# Fitting a nanobody to a CoA-binding domain

A protein surface that mixes nonpolar side chains with charged ones poses a double problem: a binder must cover the hydrocarbon closely while leaving each nearby charge either water or a polar partner. The site considered here, on a CoA-binding domain-containing protein from Bacillota, is such a surface, built mainly from loops and helices. The binder is a 124-residue nanobody. Structures and changes in binding alike come from computational prediction, not from the laboratory.

Target sequence: MTIKDALAEKVWAVIGATHKTDKFGYKIYKCLKEHGYEVYPVNPNVESIDGDTCYPSLSALPVVPSVVDFVVPEAAGLAAIDECKQLGIKMIWLQPGADKPAVLAKAQEVGLDYIQDCVLVQLP

Starting nanobody: QVQLQESGGGLVQAGESLRLSCAASGGISNIYSMGWFRQAPGKEREFVASIKLSNGSTYAMDFVKGRFTISRDNSKNTLYLQMNSLKPEDTAVYYCAALVLYEDDDEIDPELYWGQGTQVTVSS

The two are predicted to dock like this:
């Protein structure tokens, strides 16, 4: 799977999205929304972002996303890979800092296609 | 903290080559990736190519693939863009960018730093 393949998908989830406007998770979420993607923010500690409902988990989403964007530290990322496997999600996007070696190894082990890049670079 | 200085722009004829340089200083140990963007007159800034510092892997957009090569000299902390077979459509201000990863216990918060840009003009 390539960057072009991922960016062609319409429905995304952002794990680690946040209401804090100066943080990376907010910037990723808004960038995808502003470029016309159907984006679902996921963060168990956040209820809403700019008036949009934020969901506590991937399993709580009203749809199954095509791409799951990871903006979380290693421990949360490892847990999210298990959830992606359980939901049959096959493509993930690992933002800078979310792509630790253990996360990459686990994604490979469970058969998830992954991208290591930054959405803000790809969608300026 | 990180400072980027581009050089090597100029006026060239179609079909000629040009090499852009970007010297990085300050805070350089935290750079996750570096890249080139361009902005043509009346157009939005667009991604051209990037290189990941951890393993040297590169990515370039299809519109420059085969013509532009991104590289880095680790000893000089300098990013290069070798531009061959230049076309009038390549006329733009070219920006060097660095994605800097700051570690935090509970969140990922990389920052994108920009150079001032260098003009490339390709005449027919």
């Amino acid at each position: 799977m390539t960057i072009k393949d991922a960016l062609a998908e319409k429905v995304w989830a952002v794990i680690g999205a946040t209401h804090k406007t100066d943080k990376f998770g907010y910037k990723i979420y808004k960038c995808l929304k502003e470029h016309g993607y159907e984006v679902y923010p996921v963060n168990p500690n956040v209820e809403s972002i700019d008036g949009d409902t934020c969901y506590p988990s991937l399993s709580a989403l009203p749809v199954v996303p095509s791409v799951v964007d990871f903006v979380v530290p290693e421990a949360a990322g490892l847990a999210a890979i298990d959830e992606c496997k359980q939901l049959g999600i096959k493509m993930i996007w690992l933002q800078p800092g979310a792509d630790k070696p253990a996360v990459l190894a686990k994604a490979q082990e469970v058969g998830l296609d992954y991208i290591q890049d930054c959405v803000l670079v790809q969608l300026p | 903290q990180v400072q980027l200085q581009e050089s090597g722009g100029g006026l060239v004829q179609a079909g000629e080559s040009l090499r852009l340089s970007c010297a990085a200083s300050g805070g350089i140990s935290n750079i996750y990736s570096m890249g080139w963007f361009r902005q043509a007159p009346g157009k939005e800034r667009e991604f051209v190519a990037s290189i990941k510092l951890s393993n040297g892997s590169t990515y370039a957009m299809d519109f420059v693939k085969g013509r532009f090569t991104i590289s880095r000299d680790n000893s000089k902390n300098t990013l290069y863009l070798q531009m061959n077979s230049l076309k009038p459509e390549d006329t733009a201000v070219y920006y060097c960018a660095a994605l800097v990863l700051y570690e935090d216990d509970d969140e990922i918060d990389p920052e994108l730093y920009w150079g001032q840009g260098t003009q490339v003009t390709v005449s027919s």

Numbering runs sequentially along each chain and follows no antibody scheme. Each step edits the reference, meaning the best design so far. Initially this is the starting nanobody, which cannot be placed reliably on the target.

## The CDR3 loop

The first step makes Leu99Asn in CDR3, where the leucine has no assignable contacts. For binding to the target, the edit is predicted to be harmful, and it is dropped. The variant also lacks a dependable pose, so no contact explains the result.

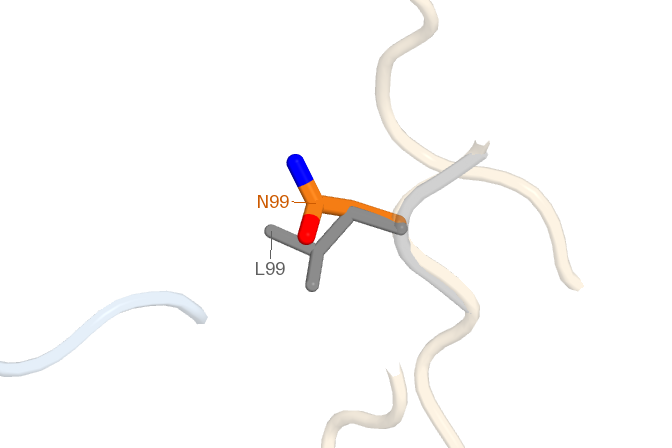
Leu99Asn, with the old side chain gray and the new one orange; target residues, blue in these close-ups, are too distant to be drawn here. These views use one predicted model apiece and draw its polar contacts as dashes; a bond that most other predictions lack is treated as absent in the text.

Glu103Asp + Glu107Ala + Ile108Leu + Leu112Met alters four CDR3 residues whose partners are likewise unknown. Bearing these substitutions, the nanobody is expected to bind less strongly, and the reference stands. Placement remains uncertain, and no single edit can be blamed.

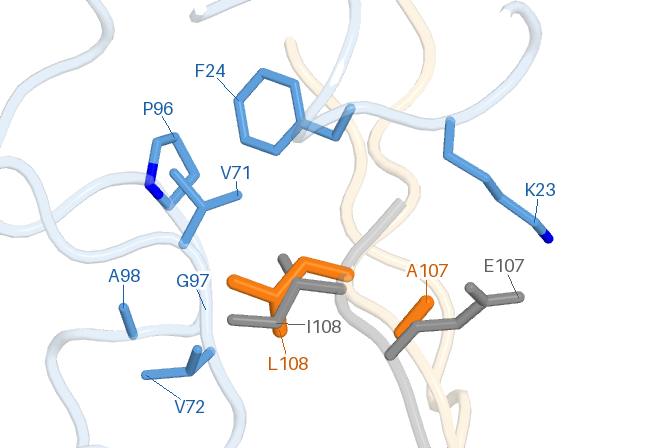
Ile108Leu and Glu107Ala, with target residues including Lys23, Phe24, Val71 and Pro96.

Asp106Thr exchanges a carboxylate, again without known contacts, for a small neutral side chain. Predicted binding after this edit is far stronger, and Thr106 is carried forward. The complex now has a well-defined pose, although the threonine only grazes target Pro73. So slight a contact hardly explains the gain, which may come from removing a charge or changing the loop's preferred shape.

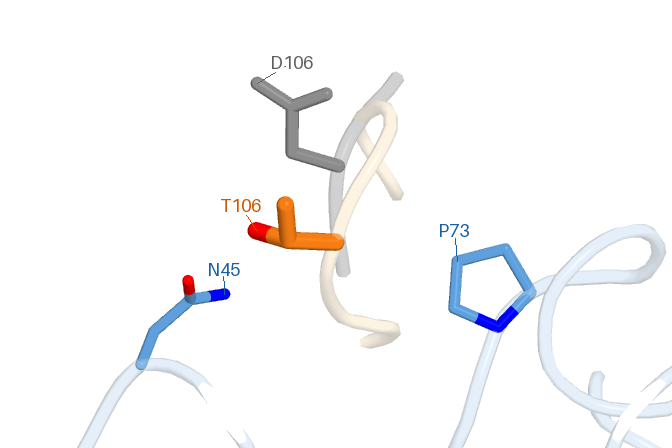
Asp106Thr beside target Asn45 and Pro73.

Glu103Ser shortens a residue that forms a salt bridge with target Lys100. Computation places the variant far below the reference, and it is discarded. No reliable pose survives. The salt bridge may help to hold this particular version of the loop, although one result cannot establish a general need for it.

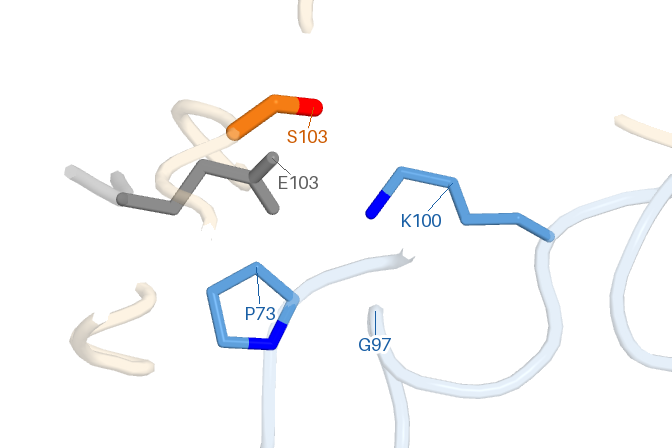
Glu103Ser with target Pro73, Gly97 and Lys100.

In Leu99Pro + Leu101Lys + Glu107Leu + Pro110Arg, every replaced residue has a partner. Leu99, Leu101 and Pro110 rest against target Pro96, Gly97 and Phe24, respectively, and Glu107 pairs with target Lys20. The calculations indicate that the combination strongly disfavors complex formation, so it is not kept. The nanobody loses its defined position, plausibly because several contacts are disturbed while positive charge is added near a lysine-rich surface.

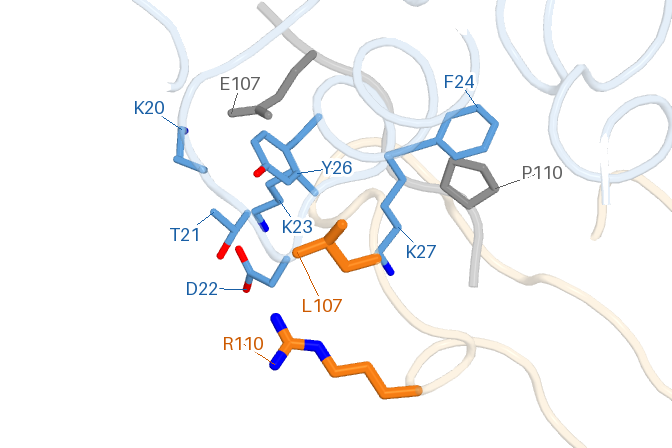
Glu107Leu and Pro110Arg, with target residues including Lys20, Lys23, Phe24 and Lys27.

## CDR3 opposite target Phe24 and Pro73

Pro110Gly removes the ring that lies against target Phe24. For binding to the target, the edit is computed to be beneficial, and Gly110 joins Thr106 in the reference. The glycine merely brushes target Phe24 and Lys27, but the framework gains contacts: binder Phe37 meets target Val121 and Pro124, and binder Phe47 meets target Gln122. Meanwhile, binder Leu101, Glu107 and Ile108 lose their respective contacts with target Gly97, Lys20 and Pro73. A freer backbone probably lets the framework's aromatic face settle onto the target, which would outweigh those losses.

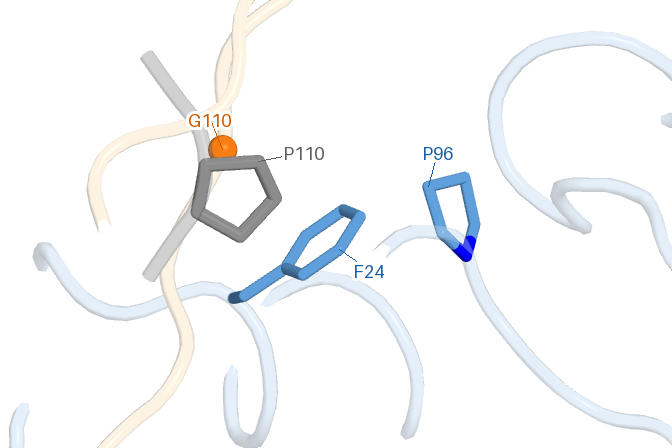
Pro110Gly with target Phe24 and Pro96.

Thr106Tyr puts a large aromatic group where threonine just reaches target Pro73. With this substitution, the nanobody is predicted to bind much less strongly, and threonine stays. The tyrosine packs extensively, against target Gly16, Asn43, Pro44, Val72 and Ala76, but the pose shifts. Despite new polar contacts from CDR2, binder Phe37 leaves target Val121 and Pro124, and binder Tyr32 no longer packs against target Asp99. The ring seems to gain its contacts at the expense of the wider fit.

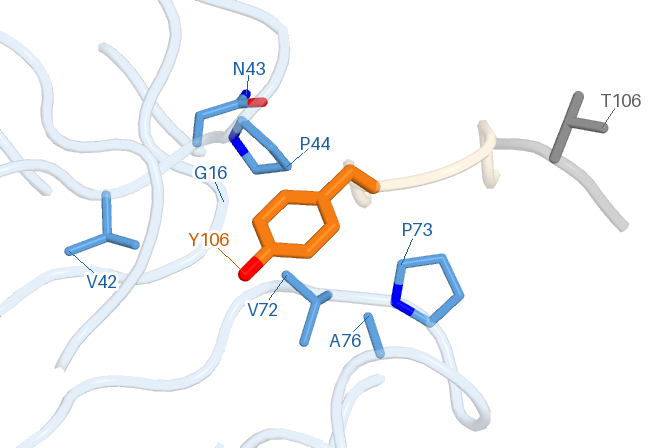
Thr106Tyr among target residues including Gly16, Asn43, Pro44, Val72 and Ala76.

## CDR1 and CDR3 around the target's Pro96 loop

Tyr32Lys changes a CDR1 residue that lies against target Pro96 and Asp99 and hydrogen-bonds to the latter. Modelled binding after the edit is far weaker, and the tyrosine is retained. The variant cannot be placed with confidence. Although lysine could in principle pair with the aspartate, a flexible charged chain is probably a poor substitute for a flat ring against proline.

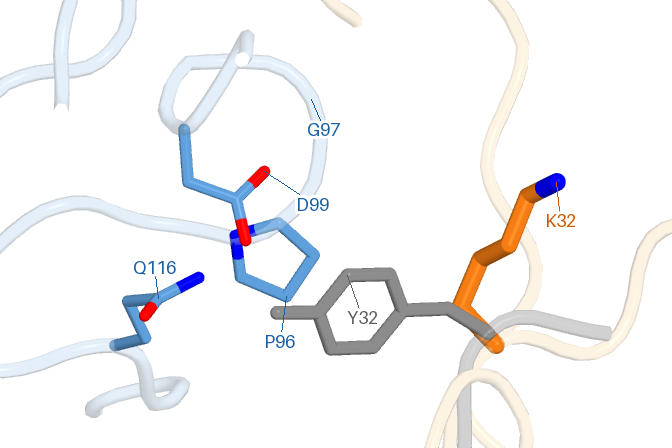
Tyr32Lys with target Pro96, Gly97, Asp99 and Gln116.

Glu103Val removes the carboxylate that pairs with target Lys100. The prediction puts it about level with the reference, which is unchanged. Valine makes only glancing contact with target Gly97 and Lys100. Binder Ile108 gains target Phe24, while binder Tyr32 and Lys52 lose packing against target Asp99 and Gln116, respectively. The salt bridge appears dispensable here, perhaps because the framework now helps to secure the pose.

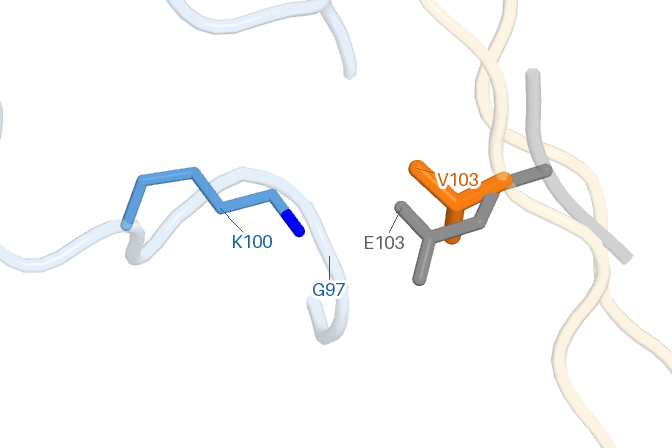
Glu103Val beside target Gly97 and Lys100.

Gly110Arg adds a long cationic side chain where glycine lightly touches target Phe24 and Lys27. The calculations indicate that this greatly disfavors the complex, and glycine remains. Arginine does pack against target Phe24, and other contacts appear, but binder Phe37 and Phe47 lose their hold on target Val121, Gln122 and Pro124. Proline and arginine thus both contact target Phe24 without those framework contacts, suggesting that bulk at position 110 hinders the framework's approach.

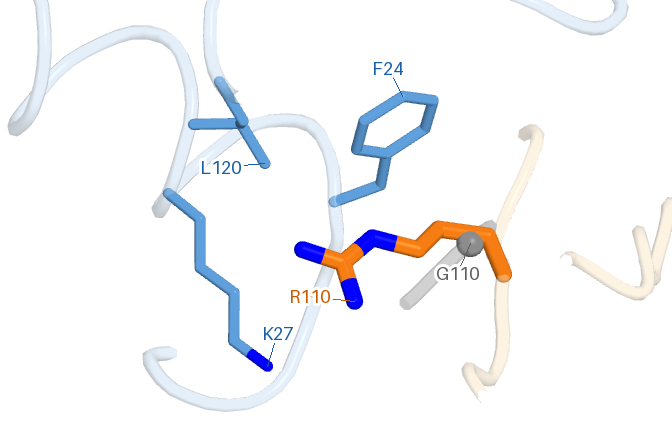
Gly110Arg with target Phe24, Lys27 and Leu120.

Ile108Met replaces a branched side chain nestled against target Val71, Gly97 and Ala98. The edit is predicted to be very harmful to binding and is rejected. No trustworthy pose remains. Since both residues are hydrophobic, shape probably matters here, with compact isoleucine fitting where the longer, more flexible methionine does not.

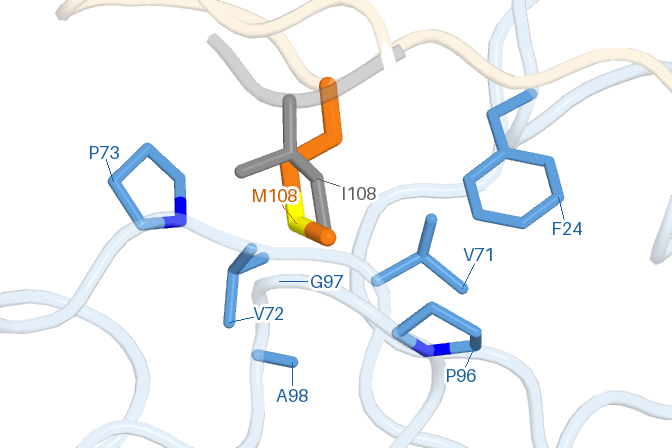
Ile108Met among target residues including Phe24, Val71, Gly97 and Ala98.

Tyr32Phe + Glu103Gly + Glu107Lys + Glu111Asp spans both loops. In the reference, Tyr32 contacts target Pro96 and Asp99, Glu103 and Glu107 form salt bridges with target Lys100 and Lys23, and Glu111 skims target Lys27. Bearing all four substitutions, the nanobody is expected to bind with roughly unchanged strength, and none is adopted.

Phe32 keeps target Pro96 but loses the aspartate, Gly103 has no stable partner, and Lys107 only grazes target Pro73. Asp111, however, forms a salt bridge with target Lys27, and binder Ile108 gains target Phe24. Gains and losses may cancel, so the individual edits cannot be assumed neutral.

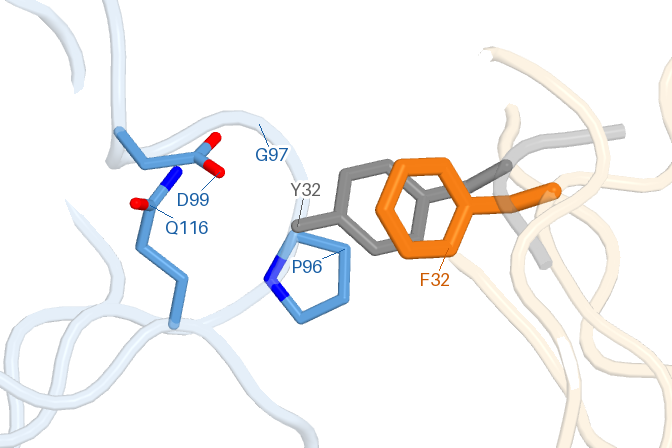
Tyr32Phe with target Pro96, Gly97, Asp99 and Gln116.

## CDR3 opposite target Pro73 and Lys100

Thr106Ile makes the residue at the edge of target Pro73 larger and wholly nonpolar. Computed binding after this edit is much weaker, and the reference stands. Isoleucine only brushes target Asn45 and Pro73. New salt bridges form elsewhere, but binder Phe37 loses target Pro124, binder Phe47 loses target Gln122, and binder Lys52 loses its hydrogen bond to the backbone of target Gln116. As with tyrosine, extra bulk here appears to disturb distant contacts.

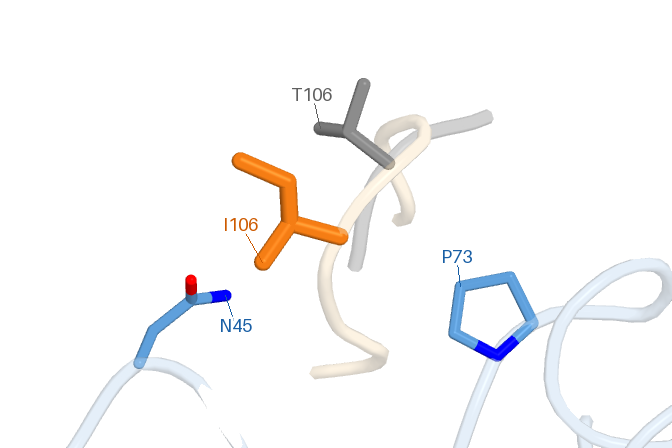
Thr106Ile beside target Asn45 and Pro73.

Glu103Gln neutralizes the partner of target Lys100 while preserving its length. The variant is computed to be about level with the reference and is not carried forward. Glutamine makes only marginal contact with target Gly97 and Lys100, and nothing else changes. This is the cleanest indication that the charge at position 103 contributes little in this background.

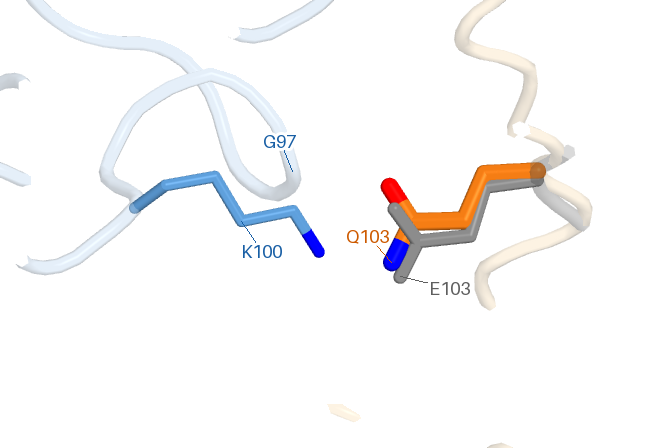
Glu103Gln beside target Gly97 and Lys100.

Glu103Tyr + Thr106Leu + Ile108Asn + Gly110Leu replaces the glutamate paired with target Lys100, the threonine near target Pro73, the isoleucine against target Val71, Gly97 and Ala98, and the glycine near target Phe24 and Lys27. According to the calculations, the set strongly disfavors complex formation, and it is dropped. The pose becomes indeterminate. Bulk at positions 106 and 110 and polarity at 108 are all plausible causes, but this step cannot separate them.

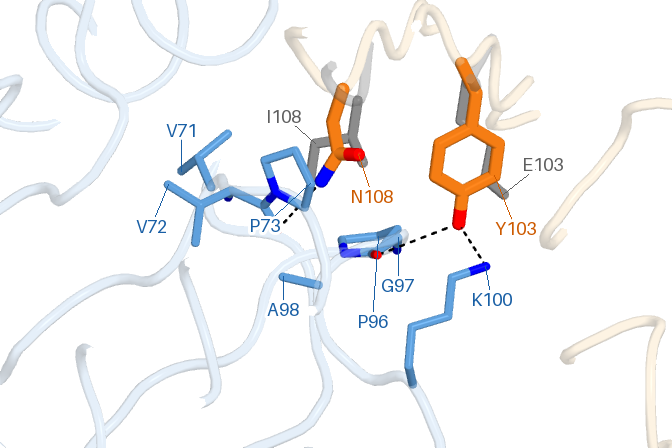
Ile108Asn and Glu103Tyr, with target residues including Val71, Pro73, Gly97 and Lys100.

## The surface around target Pro96 and Gln116

Tyr32Trp enlarges the ring that contacts target Pro96 and Asp99 and removes its hydroxyl. For binding to the target, the edit is predicted to be beneficial, and Trp32 enters the reference. The indole lies against target Pro96 and Asp117, giving up the hydrogen bond to target Asp99. Binder Leu101 regains target Gly97, while binder Lys52 loses packing against target Gln116 but keeps its hydrogen bond. Taken with the lysine and phenylalanine variants, this suggests that aromatic surface matters more at position 32 than the hydroxyl does.

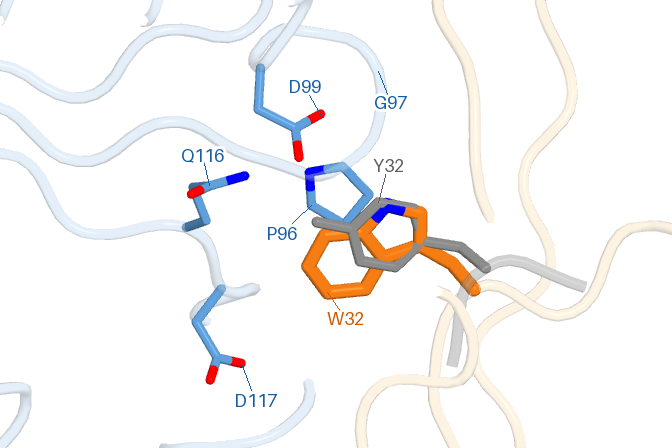
Tyr32Trp with target residues including Pro96, Asp99 and Asp117.

Ile28Thr + Lys52Arg + Leu101Val + Glu103Ser involves all three CDRs. Beforehand, Ile28 has no persistent contact, Lys52 hydrogen-bonds to the backbone of target Gln116, Leu101 covers target Pro96 and Gly97, and Glu103 pairs with target Lys100. Bearing these substitutions, the nanobody is modelled to bind more strongly, and all four are kept.

Thr28 still has no lasting partner, Arg52 preserves the backbone bond, Val101 retains only target Pro96, and Ser103 hydrogen-bonds to target Lys100. Binder Glu107 loses packing against target Lys23 but keeps the salt bridge. These contacts offer no clear explanation, and no one edit can be credited. Glu103Ser alone is strongly disfavored in the earlier Pro110 background, so its effect probably depends on the surrounding sequence.

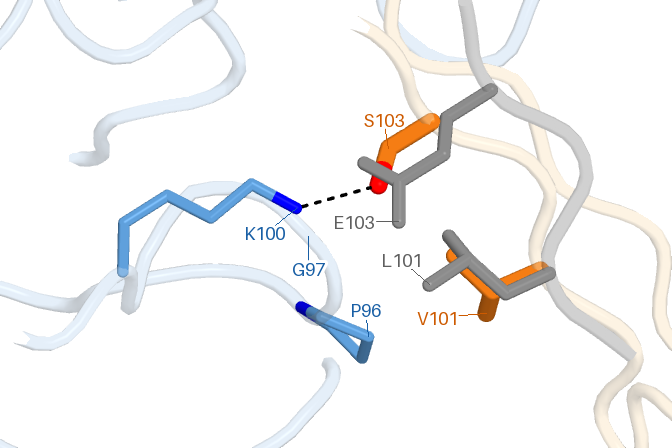
Leu101Val and Glu103Ser with target Pro96, Gly97 and Lys100.

## The interface as a whole

The best design overall carries Ile28Thr + Tyr32Trp + Lys52Arg + Leu101Val + Glu103Ser + Asp106Thr + Pro110Gly. It has a confidently modelled interface, and its predicted binding is far better than that of the starting nanobody.

Final nanobody: QVQLQESGGGLVQAGESLRLSCAASGGTSNIWSMGWFRQAPGKEREFVASIRLSNGSTYAMDFVKGRFTISRDNSKNTLYLQMNSLKPEDTAVYYCAALVVYSDDTEIDGELYWGQGTQVTVSS

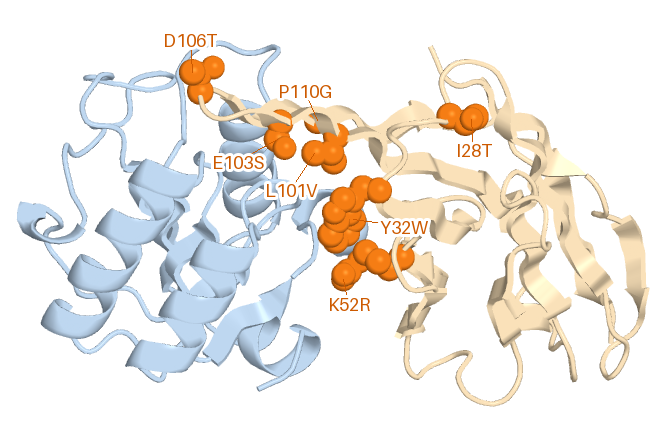
The whole final complex, with the target pale blue, the binder pale orange and the side chains that differ from the start as orange spheres.

The predictions favor a binder that covers two largely nonpolar regions at once. On the target's loops, a large aromatic residue at binder position 32 and aliphatic residues at 99 and 101 gather around target Pro96, while binder Ile108 fits among target Phe24, Val71, Val72, Pro73, Gly97 and Ala98. Near the target's C terminus, framework Phe37 and Phe47 together cover target Val121, Gln122 and Pro124. Binder Tyr59 extends this patch to target Ile3, and binder Leu112 to target Leu120.

Polar contacts complete the modelled interface, though their individual worth is not isolated. Binder Asp62 pairs with target Lys4, binder Glu107 and Asp109 with target Lys23, and binder Glu111 with target Lys27, while binder Arg52 bonds to the backbone of target Gln116. Position 103 accepts several neutral residues in designs that carry Gly110.

The predictions also favor two small residues that touch little: threonine at binder position 106 and glycine at 110, whose backbone hydrogen-bonds to target Lys27. They disfavor bulk at either position, lysine at 32, methionine at 108, and local gains in contact that come at the cost of the framework's packing against the target.